The target was an alpha/beta fold hydrolase from a Flavobacteriales bacterium.

Target sequence: MSSSRNEADPSEHEGFVQIPLQARYYTLGTSVEDSQAILLCLHGYGQLARYFLRKFDSAVGHGIHVVVPEGLHRFYLSGNEGRVGASWMTKEARAIDIQNYCVYLDHVMDQVLEGRDKRIIVLGFSQGAATAGRWIQHTARSVSDLILWAGMFPHDVDLSADASFWSEVDFHSVLGTDDPYIDDERLNAHRQPFTQAGLSMSHMEFKGAHTIEPEALNKLLDRILSH

Starting binder sequence: MDNSDMNLDEFLEFSYEQLLAQAESSGDTESAEKLRALYESGTEEGKKIIFKVHASYFLGNYPTENMSLAELLEYFMQ

The predicted pose of the binder on its target:
Amino acid sequence: MSSSRNEADPSEHEGFVQIPLQARYYTLGTSVEDSQAILLCLHGYGQLARYFLRKFDSAVGHGIHVVVPEGLHRFYLSGNEGRVGASWMTKEARAIDIQNYCVYLDHVMDQVLEGRDKRIIVLGFSQGAATAGRWIQHTARSVSDLILWAGMFPHDVDLSADASFWSEVDFHSVLGTDDPYIDDERLNAHRQPFTQAGLSMSHMEFKGAHTIEPEALNKLLDRILSH
Amino acid sequence: MDNSDMNLDEFLEFSYEQLLAQAESSGDTESAEKLRALYESGTEEGKKIIFKVHASYFLGNYPTENMSLAELLEYFMQ
Repeated sequence: MSSSRNEADPSEHEGFVQIPLQARYYTLGTSVEDSQAILLCLHGYGQLARYFLRKFDSAVGHGIHVVVPEGLHRFYLSGNEGRVGASWMTKEARAIDIQNYCVYLDHVMDQVLEGRDKRIIVLGFSQGAATAGRWIQHTARSVSDLILWAGMFPHDVDLSADASFWSEVDFHSVLGTDDPYIDDERLNAHRQPFTQAGLSMSHMEFKGAHTIEPEALNKLLDRILSH
Repeated sequence: MDNSDMNLDEFLEFSYEQLLAQAESSGDTESAEKLRALYESGTEEGKKIIFKVHASYFLGNYPTENMSLAELLEYFMQ
């Protein structure tokens, strides 16, 4: 079974094709026109956008327009029925998944903004934190703030290589005190790329595990939007 | 239930089951045994290892993402 060496068959060719695809997103809060900012919120692995959206119910009081796109890959969380979740990517065809969601997020923002110039704040939760960082590097749009909530900046985006670009983004880290992803090694790995690039990142903790906690979110948004 | 996030225990079980299925489907019995021991231990260290291996193997969020499952277990269990 696994003892065979895999050699590329010279007659084997991998092809790629672009197809139309409907993807869904949800919005909440103040209209784009009346909002002081767009909050683009990227969910974690195995979540659906409709339910992730509920984490932002109280945040709309900040005069923001909340946008929650859904990852392109829906799957049953267990077996072939029951609860469904979504993912931004897997290791399989990783580069294609990343390119696809970056283009997808550009299309969502194009449709939402309709050419308007609005402050864009991005919140990435867990898996969505890496998605957020990769999208910000990809997009032609200016992003003022990146909130890394219970997740790390993507390891494959070199902050030092383009520090002048990243210096235009304000970075915020939010972590639950009981989050099992957090230990001293992971916290150092989270912070070190920013320090090495000469970039600062604010830090907020809340009592809780791996989740969006509404009071912490509202406190952070008060701080961000007072700029 | 359609309108809930997985709680931490549900996410741990999901992560464990995905990793175990991967190990078993590839015939990697040593990794399967390590994963079972980590999960059954109930320790915070075991849970963190499972989450880190799952994230690295499936989520594409860590420098270790190109490692095999066996390599990830060795890396995080040391």

Every structure and effect described here came from computational prediction, with no binding measured.

Swapping in F51Q and N61L left the binder about equally good in predicted affinity. In a shifted pose, the loop residue L61 traded asparagine's contact with target A130 for target S126, G151, Y181 and R186. Meanwhile Q51, in the binder's third helix, kept target Y181 but lost P180. A gain and a loss may have cancelled, and the starting design remained the incumbent.

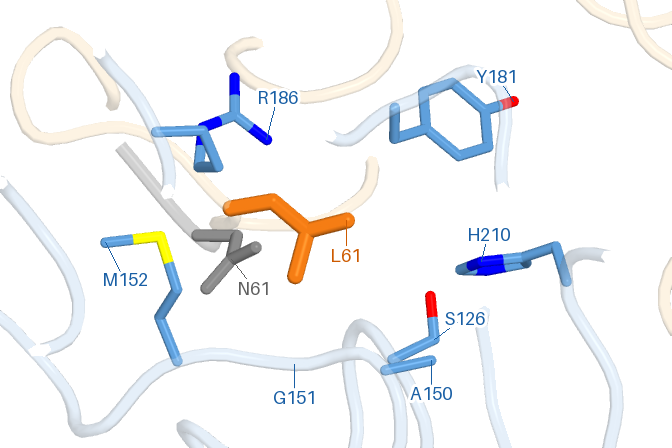
N61L near target S126, G151, Y181 and R186, with the old binder laid onto the new pose, the old side chain gray, the new one orange and target residues blue. Each close-up shows one of several predicted models, with close polar atoms joined by dashes; the text follows the consensus of the predictions, so the two can differ.

N3P yielded a binder predicted to grip the target more firmly than the incumbent. In the N-terminal loop, asparagine had rested against target Y51, whereas proline lay against target G46. Its neighbours D2 and S4 gained contacts with target Q47 and T211. Proline restricts the backbone, so it may have held this loop in a shape that suited the surface. This variant became the incumbent.

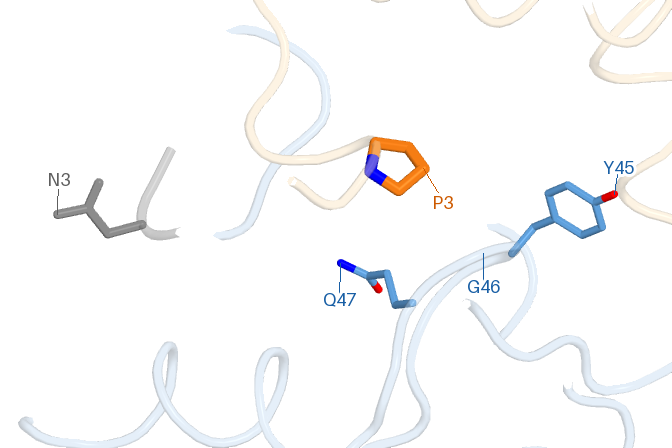
N3P beside target Y45, G46 and Q47, with the old binder laid onto the new pose.

For the S4D and F51Y variant, the predicted strength of binding shrank. Binder S4 had hydrogen-bonded to target Q47, made a backbone hydrogen bond with T211 and touched F125. Aspartate gave these up for a salt bridge with target K55, and binder D2 and P3 also lost contacts. Tyrosine at 51 kept the phenylalanine's partners. The disturbed loop was the more visible cause, though neither substitution was tested alone, and both were dropped.

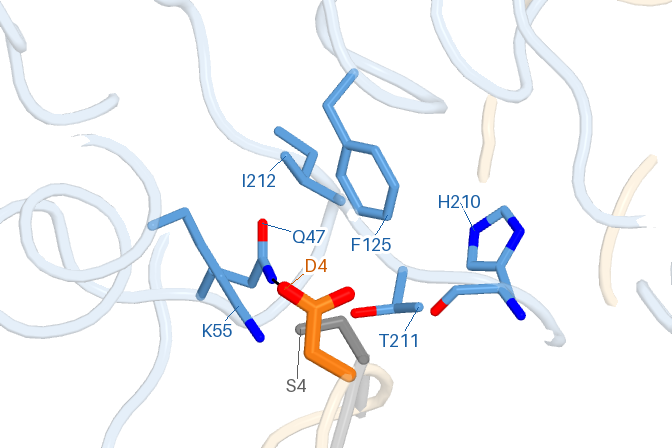
S4D among target Q47, K55, F125 and T211.

With L8Y, the modelled complex stayed about as stable as before. Leucine and tyrosine both leaned on target P180 from the binder's first helix, and the larger ring found no additional partner. The incumbent was kept.

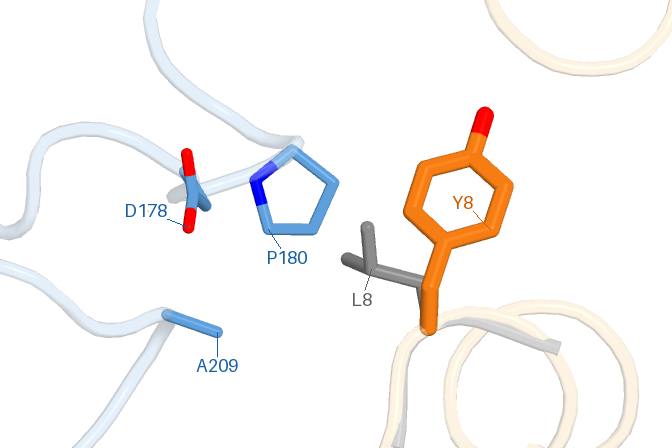
L8Y near target D178, P180 and A209.

The predicted effect of D2S and E65R on affinity was detrimental. Serine only grazed target Q47, which D2 had lain against. In the loop after the third helix, E65 had formed a salt bridge with target R94 and a backbone hydrogen bond with K91. Arginine lost both, although it kept target H155. A positive charge probably suited this basic patch poorly, but the serine may have shared the blame. Neither was retained.

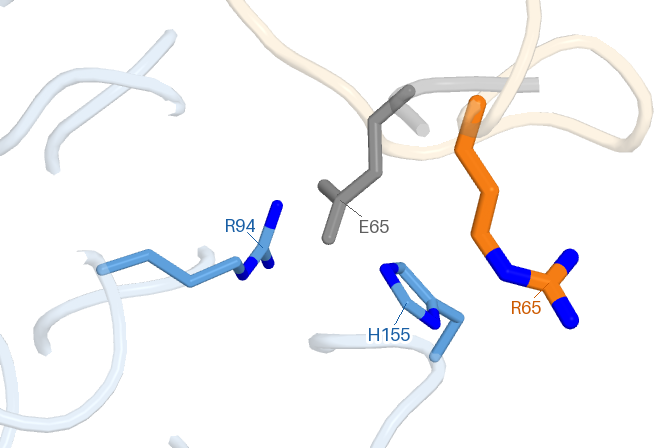
E65R beside target R94 and H155.

After F14G, the binder was predicted to hold the target more loosely than the incumbent did. F14, in the first helix, had only brushed target L77, so its direct contact explained little. However, binder D2 and S4 also lost contacts with target Q47 and T211. Glycine removes bulk and tends to destabilize helices, which may have unsettled the nearby loop. F14 stayed.

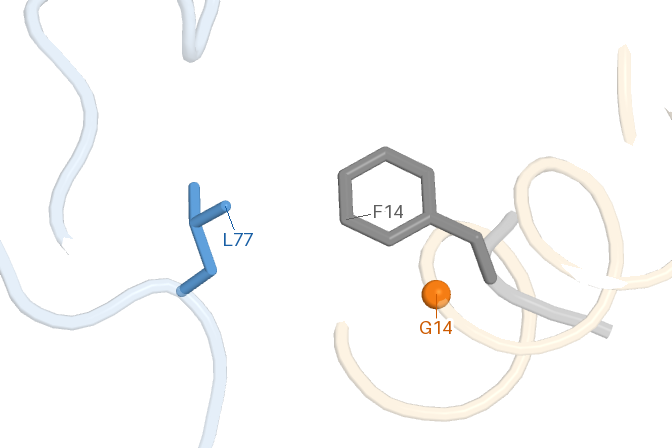
F14G next to target L77.

Swapping in F11R and M77A made the binder a much stronger one in the prediction. Arginine, in the first helix, preserved phenylalanine's contacts with target P180, Y181 and H210 and added a hydrogen bond to the H210 backbone. Its long side chain can lie along rings while its tip donates hydrogen bonds. Binder F14 also gained target Y45, though some polar contacts with target Y181 and R186 disappeared. Position 77, in the fourth helix, had no lasting target contact before or after. R11 was thus the likelier contributor, although an indirect effect of A77 could not be excluded. Both passed into the new incumbent.

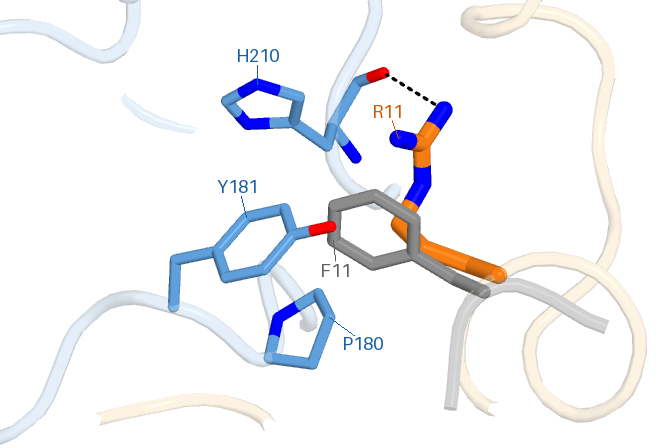
F11R against target P180, Y181 and H210.

N61L with N66E yielded a binder expected to grip more firmly than the incumbent. N61 had only skimmed target M152 and H155, whereas leucine nestled among target S126, G151, M152, Y181 and I182 and made a backbone hydrogen bond with R186. This largely nonpolar pocket plausibly preferred a hydrocarbon side chain to an amide. Loop position 66 stayed at the fringe of the interface. The earlier tie involving N61L may have reflected a cost of F51Q, though the rest of the binder had also changed since. L61 and E66 were both carried forward.

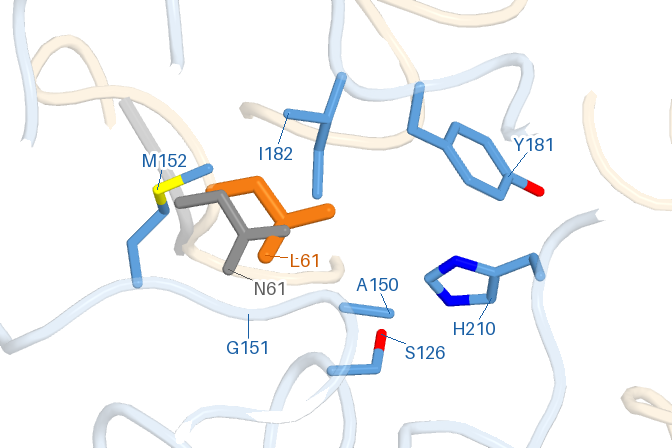
N61L among target S126, G151, M152, Y181 and I182.

For the F51Y and K52N variant, computed binding strength fell. Tyrosine again kept target P180 and Y181. Next door in the third helix, asparagine exchanged the K52 salt bridge with target D183 for hydrogen bonds with R186, while binder L61 slipped away from target S126, Y181 and I182. The new polar contacts apparently did not repay those losses, and the incumbent stood.

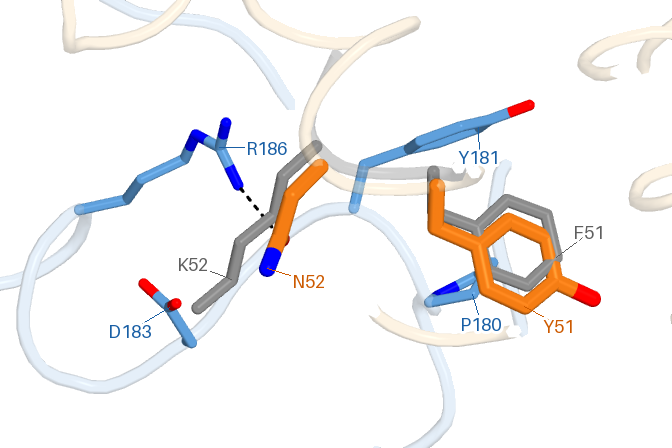
F51Y and K52N near target P180, Y181, D183 and R186.

Owing to F51P and L61Q, the modelled complex weakened greatly. Glutamine hydrogen-bonded to target R186 but abandoned the pocket that leucine had filled. Proline still touched target P180 and Y181, yet it lacks the backbone hydrogen-bond donor that a helix relies on. Binder R11 also lost its hold on target Y181. Either an emptied pocket or a strained helix could have been responsible, and both substitutions were discarded.

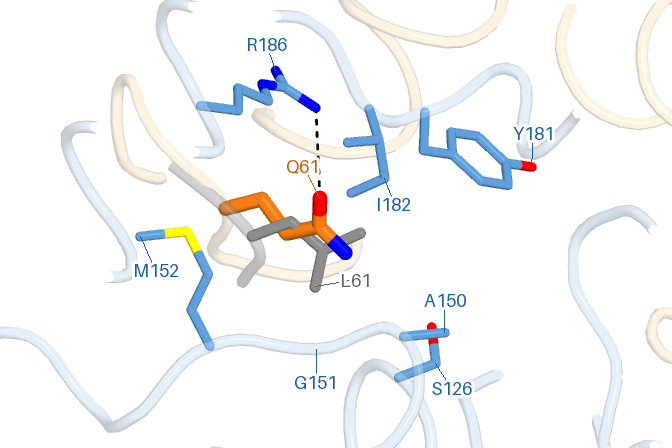
L61Q with target S126, G151, M152, Y181, I182 and R186.

F14M together with E65Y had no appreciable effect on predicted affinity. Methionine lost the contacts that F14 had by then made with target Y45 and L77, but unlike glycine it offered bulk and favored a helix. Tyrosine gave up the E65 salt bridges with target R94 and R134, while keeping the backbone bond to K91 and lying against R94 and H155. It also removed a negative charge near target D156, which may have offset the loss. The incumbent was unchanged.

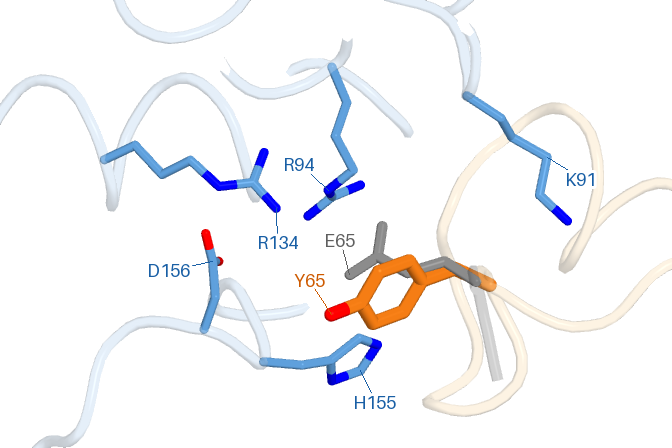
E65Y among target K91, R94, R134, H155 and D156.

After F58L and E65L, the binder held the target far more loosely in the model. L58, in the third helix, kept target Y45 and added Y181, but binder F14 and L59 both lost Y45. L65 made only glancing contact with target R94, forfeiting the salt bridges and the links to K91 and H155. Unlike tyrosine, it offered little in their place. Damage at either site could have explained the drop, and the variant was set aside.

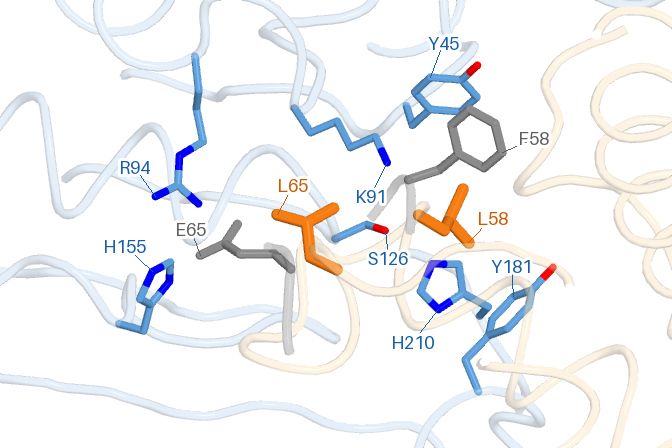
E65L and F58L with target Y45, K91, R94, H155 and Y181.

Swapping in S15H and A55G left a much weaker binder, according to the prediction. Both positions faced target Y181, from the first and third helices respectively. Histidine kept serine's hydrogen bond and pressed against the ring, while glycine largely lost alanine's contact. Farther away, binder S4 let go of target K55 and T211. Crowding by histidine or a helix loosened by glycine might have shifted the fit, but the local contacts alone did not account for so large a loss. S15 and A55 stayed.

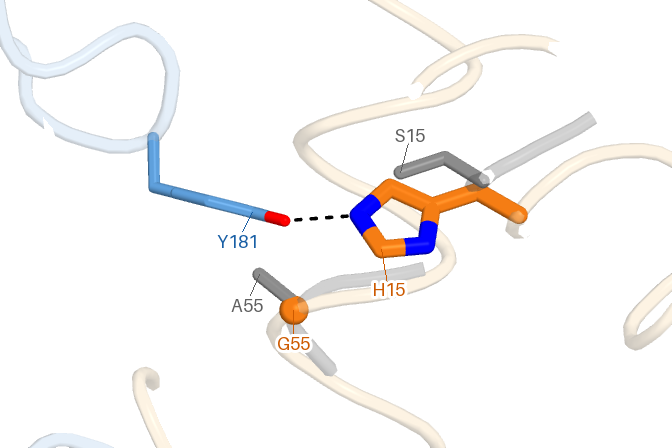
S15H and A55G beside target Y181.

D2N with Q18G yielded a binder predicted to grip about as firmly as the incumbent. N2 kept target Y51 but lost Q47. In the first helix, G18 lost glutamine's hydrogen bonds to target Y45 and the L77 backbone. Binder H54 regained contact with Y45, perhaps compensating, but the tie suggested that these hydrogen bonds were dispensable. Neither substitution was adopted.

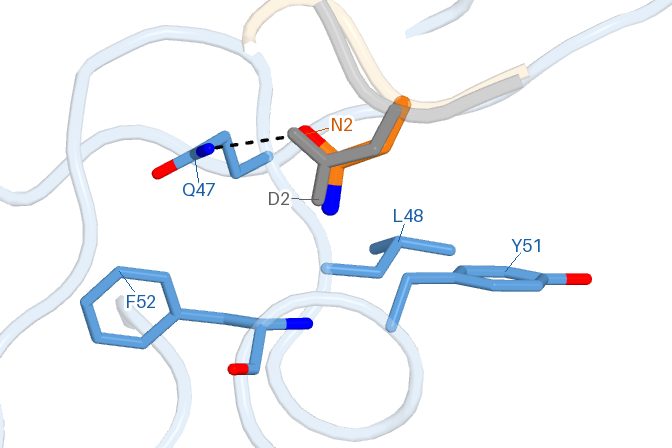
D2N near target Q47, L48, Y51 and F52.

For the F51E and E65W variant, the expected strength of binding shrank sharply. Glutamate lost target P180 and put a charge where a nonpolar ring had been. Tryptophan kept the backbone bond to target K91 and lay against M89 and R94, but lost H155 and the salt bridges. Either change could have been costly, so the incumbent was retained.

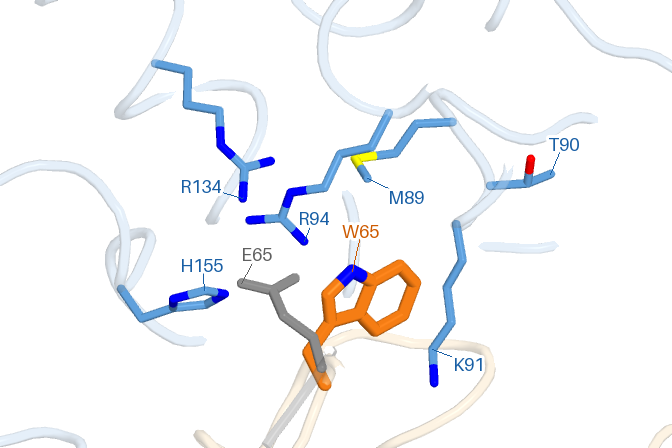
E65W among target M89, K91, R94, R134 and H155.

With L8E and E66F, the predicted complex held together much as before. Glutamate lost leucine's contact with target P180, and phenylalanine, like E66, only grazed target K91. Both positions appeared tolerant, and the incumbent stayed.

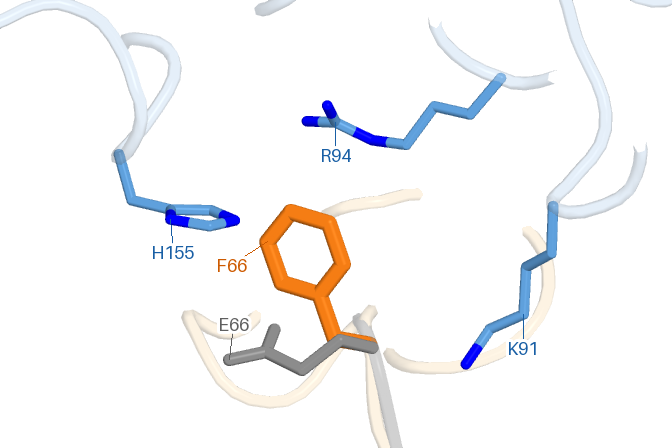
E66F near target K91, R94 and H155.

The best design carried N3P, F11R, N61L, N66E and M77A. It was predicted to bind far better than the starting design, with a confidently modelled interface.

Final binder sequence: MDPSDMNLDERLEFSYEQLLAQAESSGDTESAEKLRALYESGTEEGKKIIFKVHASYFLGLYPTEEMSLAELLEYFAQ

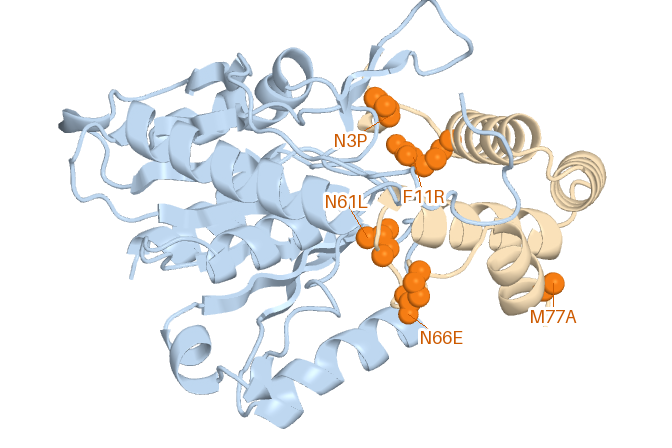
The final complex, with the target pale blue, the binder pale orange and the side chains that differ from the start shown as orange spheres.

The predictions favored a binder that surrounded target Y181. Binder R11 supplied a long side chain with a hydrogen-bonding tip, F51 an aromatic ring that also covered target P180, and S15 and A55 small side chains close by. Leucine at binder position 61 suited the pocket beside target M152 and I182 better than an amide appeared to, and K52 supplied a positive charge for target D183. Most of these preferences were inferred from paired substitutions.

Elsewhere, the models favored proline at binder position 3 against target G46, a small hydroxyl side chain at 4 near target Q47 and T211, and bulky nonpolar residues at 14, 58 and 59 around target Y45. At binder position 65, glutamate or tyrosine appeared acceptable, and only these kept both target K91 and H155 engaged. Binder positions 8, 18 and 66 seemed permissive.

The predictions argued against glycine at binder position 14 and, less directly, against glycine at 55, proline or a negative charge at 51, and arginine, leucine or tryptophan at 65. They also disfavored gaining a salt bridge or hydrogen bond at the expense of a loop that already fitted the target well.